Scientist: A lone histidine interrupts a run of hydrophobic residues on the strand at this site. The target is a DUF72 domain-containing protein from a Chloroflexota bacterium: MLPDDRLAVEFRNATWMSERNRAETLSFLGEHGLIYVSVDEPQGFPSSIPPVAAVTNDALAIVRFHGRNAENWKKPGLTAAERFDYSYKKKELEEWLPKIREMAERAKEIHLLMNNCYGDKAVNNAAELAKLLD

The starting binder is a nanobody, numbered sequentially along its chain: QVQLQESGGGLVQAGGSLRLSCAVSGIDFSKSSMYWYRQAPGKQRELVAIIYSRTIIIYADSAKGRFTISRDNTKNTVYLQMDNLKPEDTAVYYCNAQSRRRSYWGQGTQVTVSS

In silico complex, binder last:
């Protein structure tokens, strides 16, 4: 038996979070207790979800950082590490600070998942993000 | 003086669980960010998880879904619950504290996962 039966949703089609649909999508998730997974990822693709920070469950919010490697995003034949090969710059992480702090006022816990996993880039960026949040 | 003491390591069968503890003294624990790292033989030390506050937690992708970081400010202790362990999780696990712009390390605890 799982102690927590909440489900998280990460969209892969930009239409779900278009300006037209965004409010309805987030309201639906909130009504059903589903966790919206906020993402940071390359922009300009049909699969690209805008970096909107949202809390749809007051117990847990999730942000997932895929890196911004647009060149590799849809390139065939890549390993996962190659596809997500990106080192975030300090300024890019700083864009998320006010968003994360606002989410922390609305949710009991926030999990930040670093998926830019080539070499030690995710490790270094996670440590950098933690220092910026101090 | 600042001391970080890890415990809870050992030998476990694949699929098993371990709970690591790191007891901290000599700093204001409640105001410290707590980190777990691991280092497998022949590999670089890698981040596993950070608990910045009870609210904000950072997980490396490799730890997602299997490992849970937590802290008990009344016991000045940070924990790493490790479930569904795999041989690839075999490493020395280190806790680290960031306090007042200074970094403090424990000596590590060995985790060995046999198949």
């Amino acid at each position: 038996m799982l102690p927590d039966d909440r489900l998280a949703v990460e969209f892969r089609n930009a239409t779900w979070m278009s300006e037209r649909n965004r409010a309805e999508t987030l309201s639906f998730l909130g009504e059903h207790g589903l966790i919206y997974v906020s993402v940071d990822e390359p922009q300009g693709f049909p699969s690209s979800i805008p970096p909107v920070a949202a809390v749809t469950n007051d117990a847990l919010a999730i942000v997932r950082f895929h890196g911004r490697n647009a060149e590799n995003w849809k390139k065939p034949g890549l390993t996962a590490a190659e596809r997500f090969d990106y080192s975030y710059k300090k300024k890019e992480l700083e864009e998320w600070l006010p968003k994360i702090r606002e989410m922390a006022e609305r949710a009991k816990e926030i999990h930040l998942l670093m998926n830019n996993c080539y070499g030690d880039k995710a490790v270094n960026n996670a440590a950098e993000l933690a220092k910026l949040l101090d | 003086q600042v001391q970080l003491q890890e415990s809870g390591g050992g030998l476990v069968q694949a699929g098993g669980s371990l709970r690591l503890s790191c007891a901290v003294s000599g700093i204001d624990f409640s105001k410290s960010s707590m980190y777990w790292y691991r280092q497998a033989p022949g590999k670089q030390r890698e981040l596993v998880a950070i608990i910045y506050s009870r609210t904000i937690i950072i997980y490396a992708d490799s730890a997602k879904g299997r490992f849970t970081i937590s802290r008990d400010n009344t016991k000045n202790t940070v924990y790493l619950q490790m479930d569904n362990l795999k041989p690839e999780d075999t490493a020395v696990y280190y806790c680290n504290a960031q306090s007042r712009r200074r970094s403090y390390w424990g000596q590590g605890t060995q985790v060995t996962v046999s198949s």

How do the two meet?

Colleague: All structures and outcomes here come from computation, with nothing measured experimentally. That histidine is the target's His111. Binder residues 55, 57 and 59, in CDR2, form backbone hydrogen bonds with its strand, from Ile110 to Met114. Binder Ile50 and Ile58 lie against the neighbouring target helix, around Ala126 and Ala130, while binder Tyr52 reaches the target's Leu133 and Asp134.

Scientist: Every change is to the binder, judged against the baseline, the best design so far. What does Tyr52→Phe/Arg54→His/Ile56→Trp do in CDR2?

Colleague: It is predicted to weaken binding greatly, and no reliable pose emerges. Tyr52 hydrogen-bonds to the backbone of the target's Leu133 and Asp134, Arg54 only grazes the target, and Ile56 rests on its Ala104 and Leu133. Losing the hydroxyl or adding tryptophan's bulk could matter, but the changes can't be separated.

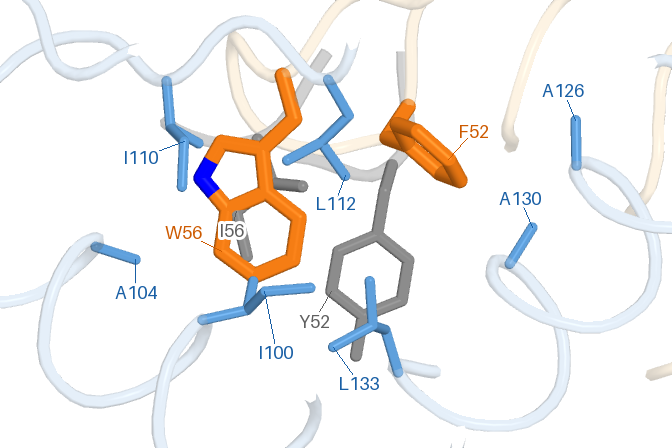
Ile56→Trp and Tyr52→Phe near target Ala104 and Leu133, with old side chains gray, new ones orange and target residues blue. These views use one predicted model apiece and draw its polar contacts as dashes; the description keeps to bonds found in a majority of the models.

Scientist: And Ile50→Leu/Ile57→Thr/Ile58→Met, also in CDR2?

Colleague: Predicted binding is far weaker, with no dependable pose. In the baseline, Ile50 and Ile58 both cover the target's Ala126 and Ala130, and Ile57 lies on its His111. Leucine and methionine remain hydrophobic, so shape may matter here, though threonine could also contribute.

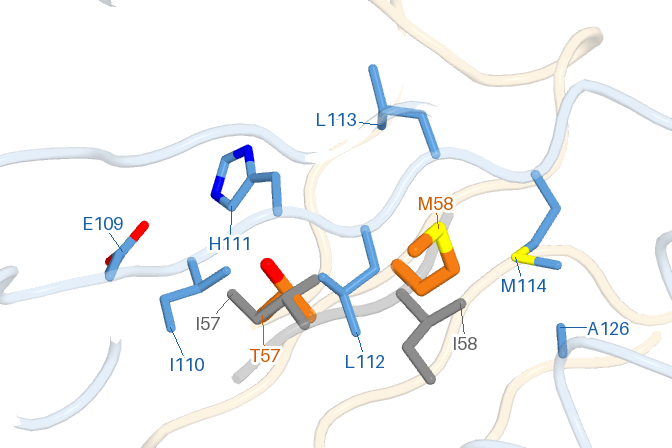
Ile58→Met and Ile57→Thr, overlaid on the earlier pose, near target His111, Leu112 and Ala126.

Scientist: What about Ile56→Thr/Ile57→Val?

Colleague: That is a much poorer predicted binder, and its position on the target is uncertain. Both side chains shrink, and threonine brings a hydroxyl to the nonpolar target surface at Ala104 and Leu133, a plausible cost.

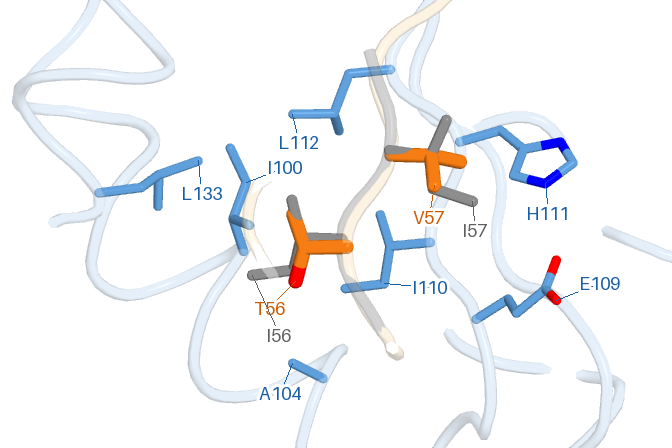
Ile57→Val and Ile56→Thr beside target Ala104, His111 and Leu133.

Scientist: Take Asp28→Thr/Thr55→Asn/Ile57→Ala.

Colleague: This step is predicted to stabilize the complex, and it becomes the baseline. Thr55 leaned on the target's Ala104, whereas Asn55 hydrogen-bonds to the backbone of Ala104, Ala107 and Lys108. An amide suits the exposed backbone where a helix ends. Ala57 gives up contact with target His111 but keeps its backbone bonds to Ile110 and Leu112. Residue 28, in CDR1, has no lasting contact either way. The gain belongs to the three together.

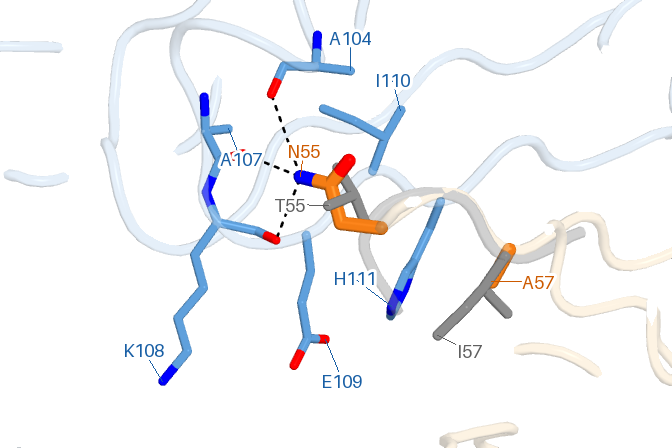
Thr55→Asn and Ile57→Ala beside target Ala104, Ala107, Lys108 and His111.

Scientist: How does Tyr52→Arg fare?

Colleague: It is predicted to bind better and is carried forward. Tyrosine touched the target's Leu133 and Asp134. Arginine lies along Ala130 and Leu133, hydrogen-bonds to the Ala130 backbone and forms a salt bridge with Asp134. Binder Ser33 loses its bond to Asp134, while binder Asp61 gains a backbone bond to target Met114. The closer engagement with the helix may help, though several contacts shift at once.

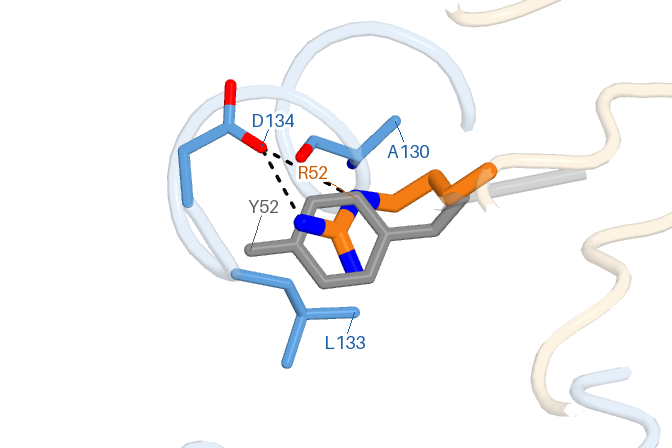
Tyr52→Arg beside target Ala130, Leu133 and Asp134.

Scientist: And Arg52→Gly/Ile58→Tyr/Tyr59→Thr?

Colleague: They are predicted to destabilize the complex severely, leaving no trustworthy pose. Glycine removes the side chain at 52, and threonine removes the ring covering the target's His111 and Leu113. Tyrosine adds bulk where Ile58 nestles among target Leu112, Met114, Ala126, Leu129 and Ala130. Any of these could be costly.

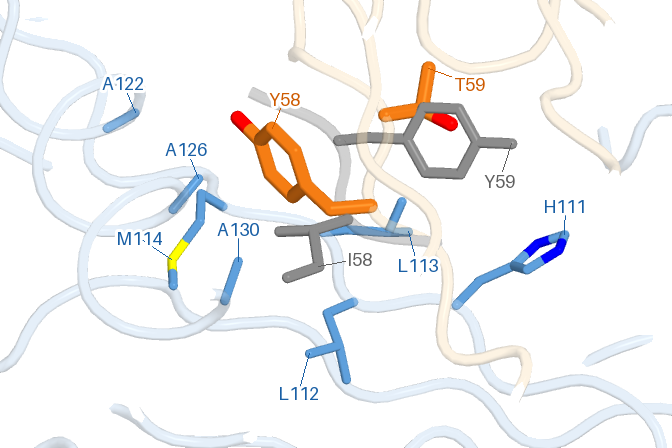
Ile58→Tyr and Tyr59→Thr near target His111, Leu113, Met114 and Ala126.

Scientist: What happens with Asn55→Ser/Ile58→Phe/Tyr59→Ile?

Colleague: Predicted binding is much weaker, again without a reliable pose. Serine may be too short for Asn55's bonds to target Ala107 and Lys108. A ring also enters the groove between strand and helix at 58, while another leaves the strand's surface at 59.

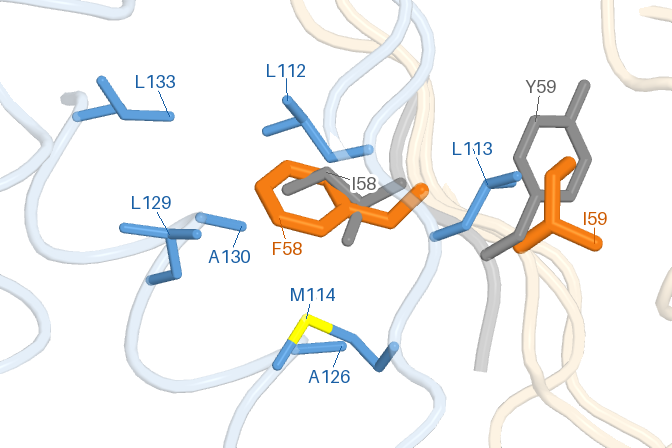
Ile58→Phe and Tyr59→Ile near target Leu112, Leu113 and Leu129.

Scientist: What about Tyr35→Gln, in CDR1?

Colleague: It is predicted to bind worse. Tyr35 only brushes the target's Ala127 and Ala130, and glutamine makes no lasting contact. Binder Asn55 also loses its bonds to target Ala107 and Lys108. The ring may help position CDR2, but its slight contacts don't explain the loss.

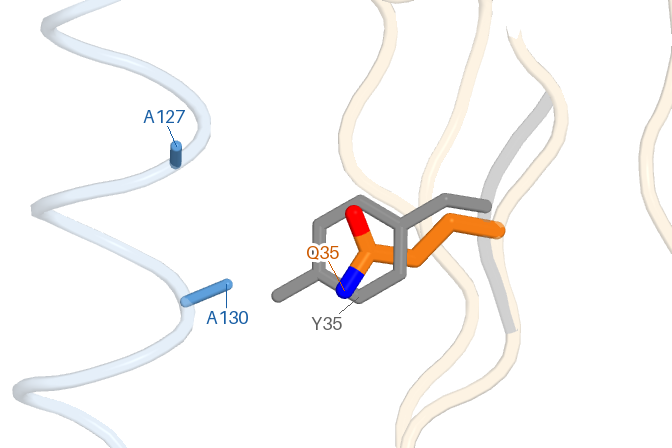
Tyr35→Gln near target Ala127 and Ala130.

Scientist: And Arg54→Asn/Ile56→Leu/Tyr59→Phe?

Colleague: The result is a far poorer predicted binder. Residue 54 stays clear of the target, and Phe59 keeps tyrosine's contacts. Leu56 retains target Leu112 but trades Ala104 and Ile110 for Leu133. Binder Asn55 loses two hydrogen bonds, and Ile50 slips off target Ala130. Leucine's different branching may unsettle the loop, though it isn't tested alone.

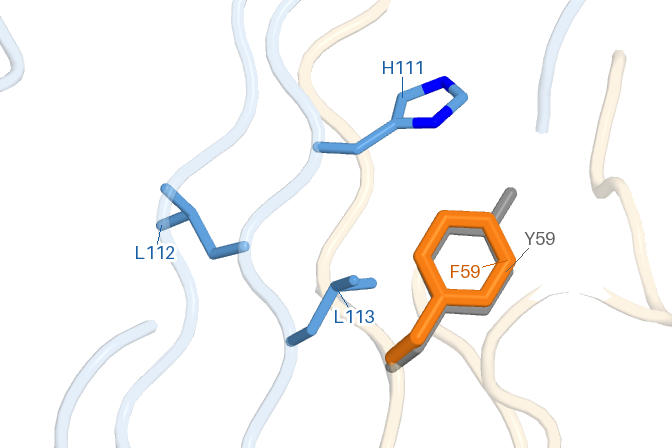
Tyr59→Phe against target His111, Leu112 and Leu113.

Scientist: How about Ile58→Val/Tyr59→Val?

Colleague: That pair is predicted to weaken binding sharply. Val58 no longer reaches the target's Met114 or Leu129, and Val59 loses His111. The backbone bonds at 59 survive, which suggests that strand pairing needs support from side chains large enough to cover the surface.

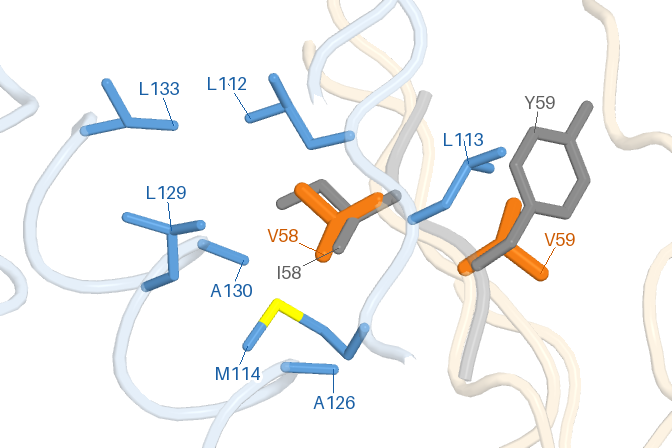
Ile58→Val and Tyr59→Val near target Leu113, Met114 and Leu129.

Scientist: What comes of Tyr35→Arg/Asn55→Arg?

Colleague: Predicted binding is far weaker. Arg35 just skims target Ala127, and binder Ile56 loses target Leu112. Yet Arg55 keeps asparagine's hydrogen bonds and adds one to the target's Ala104, so the contacts explain little. Placing a charge beside the alanine-rich helix may be unfavorable.

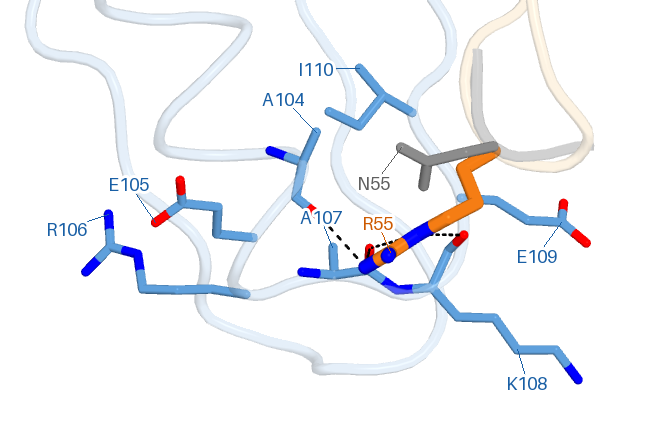
Asn55→Arg beside target Ala104, Ala107 and Lys108.

Scientist: And Ile56→Trp/Tyr59→Val?

Colleague: This design is predicted to bind much worse and has no credible pose. Tryptophan may crowd the space Ile56 fills among the target's Ala104, Ile110 and Leu112, while valine offers less cover for His111. Both have appeared in earlier losses, always with other changes.

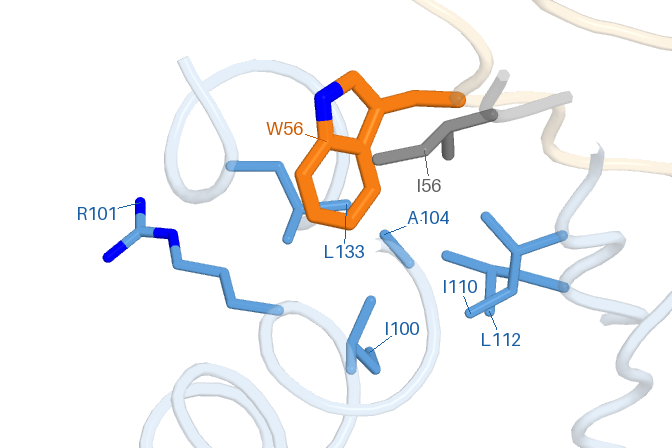
Ile56→Trp among target Ala104, Ile110 and Leu112.

Scientist: What does Ile50→Phe do alone?

Colleague: It is predicted to destabilize the complex greatly. Isoleucine spans the target's Ala126, Ala127 and Ala130, but phenylalanine touches only Ala130. Binder Arg52 loses its salt bridge and Ile56 loses target Leu112, despite a few new contacts elsewhere. Alanines let a partner approach closely, so a rigid ring probably disturbs that fit.

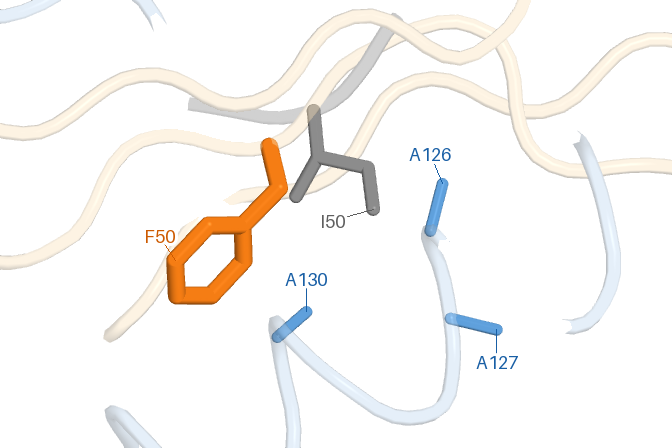
Ile50→Phe facing target Ala126, Ala127 and Ala130.

Scientist: And Ile58→Tyr by itself?

Colleague: Predicted binding is far weaker, and no dependable pose remains. The hydrophobic groove around target Leu112, Met114 and Leu129 likely cannot accommodate a large ring with a hydroxyl. This change could account for the earlier loss that included it, without clearing its companions.

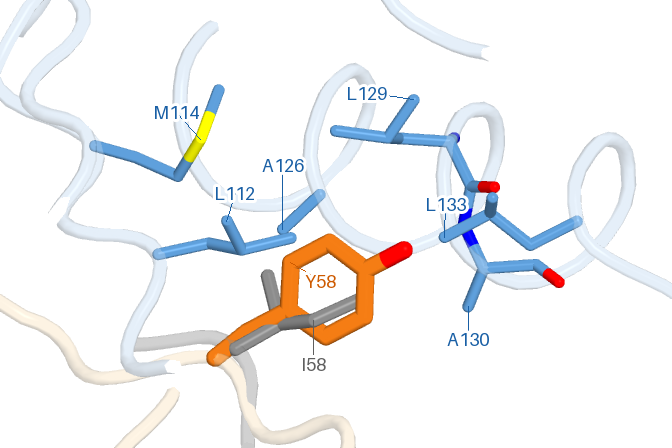
Ile58→Tyr among target Leu112, Met114, Ala126 and Leu129.

Scientist: What about Tyr35→Phe/Ala57→Tyr/Tyr59→Phe?

Colleague: Together they make a much poorer predicted binder. Phe35 settles on target Ala127, Tyr57 adds contact with target Glu109 and His111, and Phe59 keeps the old contacts. However, binder Ile58 loses target Leu129. Bulk at 57 may shift the strand, or the missing hydroxyls may matter. Added contact doesn't ensure a better fit.

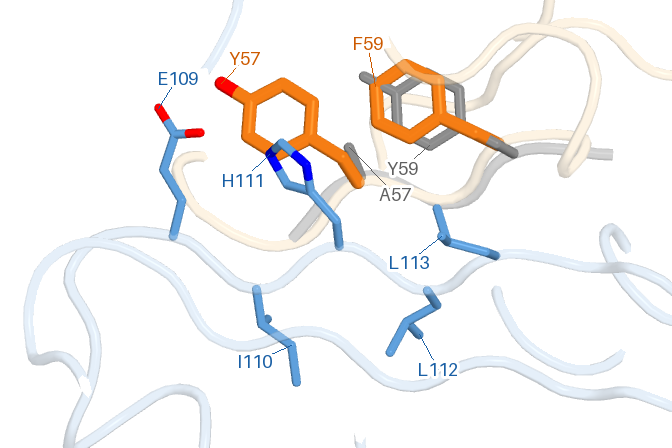
Tyr59→Phe and Ala57→Tyr along target Glu109, His111 and Leu113.

Scientist: And Ala57→Val/Ile58→Leu?

Colleague: They are predicted to weaken binding, though less drastically. Val57 gains the target's Glu109 and His111, while Leu58 loses its Met114 and Ala130. Leucine matches isoleucine in size but branches farther from the backbone, so it may fill the groove less well.

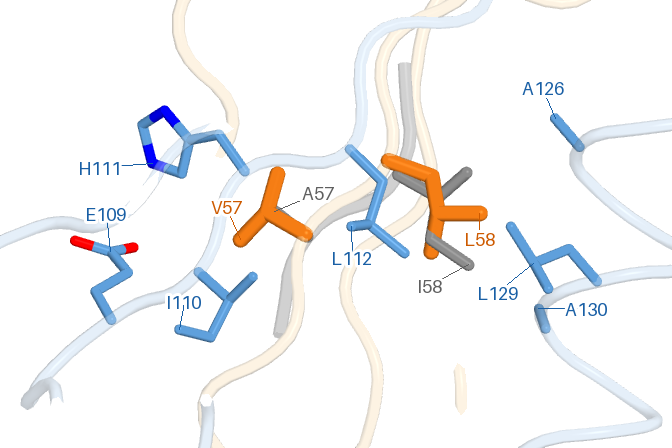
Ile58→Leu and Ala57→Val near target Glu109, His111 and Ala130.

Scientist: How does Arg52→Leu/Gln98→Lys fare?

Colleague: It is predicted to strengthen binding and becomes the baseline. Leu52 keeps arginine's contact with the target's Ala130 and Leu133 but gives up the hydrogen bond and salt bridge. Binder Ser33 again bonds to target Asp134. Residue 98, in CDR3, has no steady contact before or after. Nonpolar cover of the helix may be what counts at 52, though lysine's share is unknown.

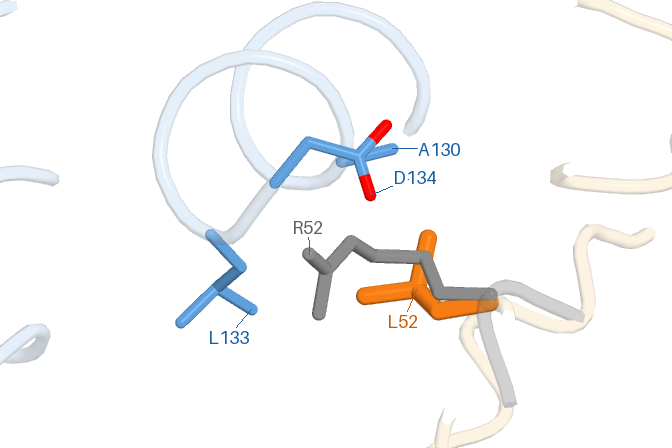
Arg52→Leu beside target Ala130, Leu133 and Asp134.

Scientist: Which design comes out best overall?

Colleague: That one, carrying Asp28→Thr/Tyr52→Leu/Thr55→Asn/Ile57→Ala/Gln98→Lys. Its predicted binding is far stronger than the starting design's, and its interface is modelled with confidence. Its sequence is: QVQLQESGGGLVQAGGSLRLSCAVSGITFSKSSMYWYRQAPGKQRELVAIILSRNIAIYADSAKGRFTISRDNTKNTVYLQMDNLKPEDTAVYYCNAKSRRRSYWGQGTQVTVSS

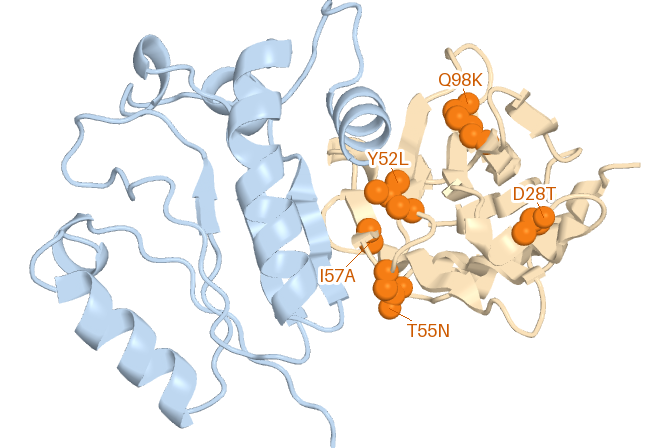
The whole final complex, with the target pale blue, the binder pale orange and side chains that differ from the start as orange spheres.

Scientist: So what does this target want from a binder?

Colleague: The predictions favor a backbone that pairs with the target's strand from Ile110 to Met114, through binder residues 55, 57, 59 and 61. Around it, they favor compact hydrophobic side chains: Ile58 in the groove, Ile50 on the helix alanines, Ile56 against target Ala104, Ile110 and Leu112, and Leu52 on target Ala130 and Leu133. Binder Tyr59 covers target His111 and Leu113, and Ser33 offers a hydroxyl to Asp134, so a salt bridge there appears dispensable.

Asparagine at 55 and alanine at 57 are favored as part of a combination, although asparagine's extra hydrogen bonds don't persist in the final model. The clearest things to avoid, each tested alone, are phenylalanine at 50, tyrosine at 58 and glutamine at 35. Evidence from combined changes also argues against reshaping Ile56 or Ile58, even conservatively, or shrinking Tyr59.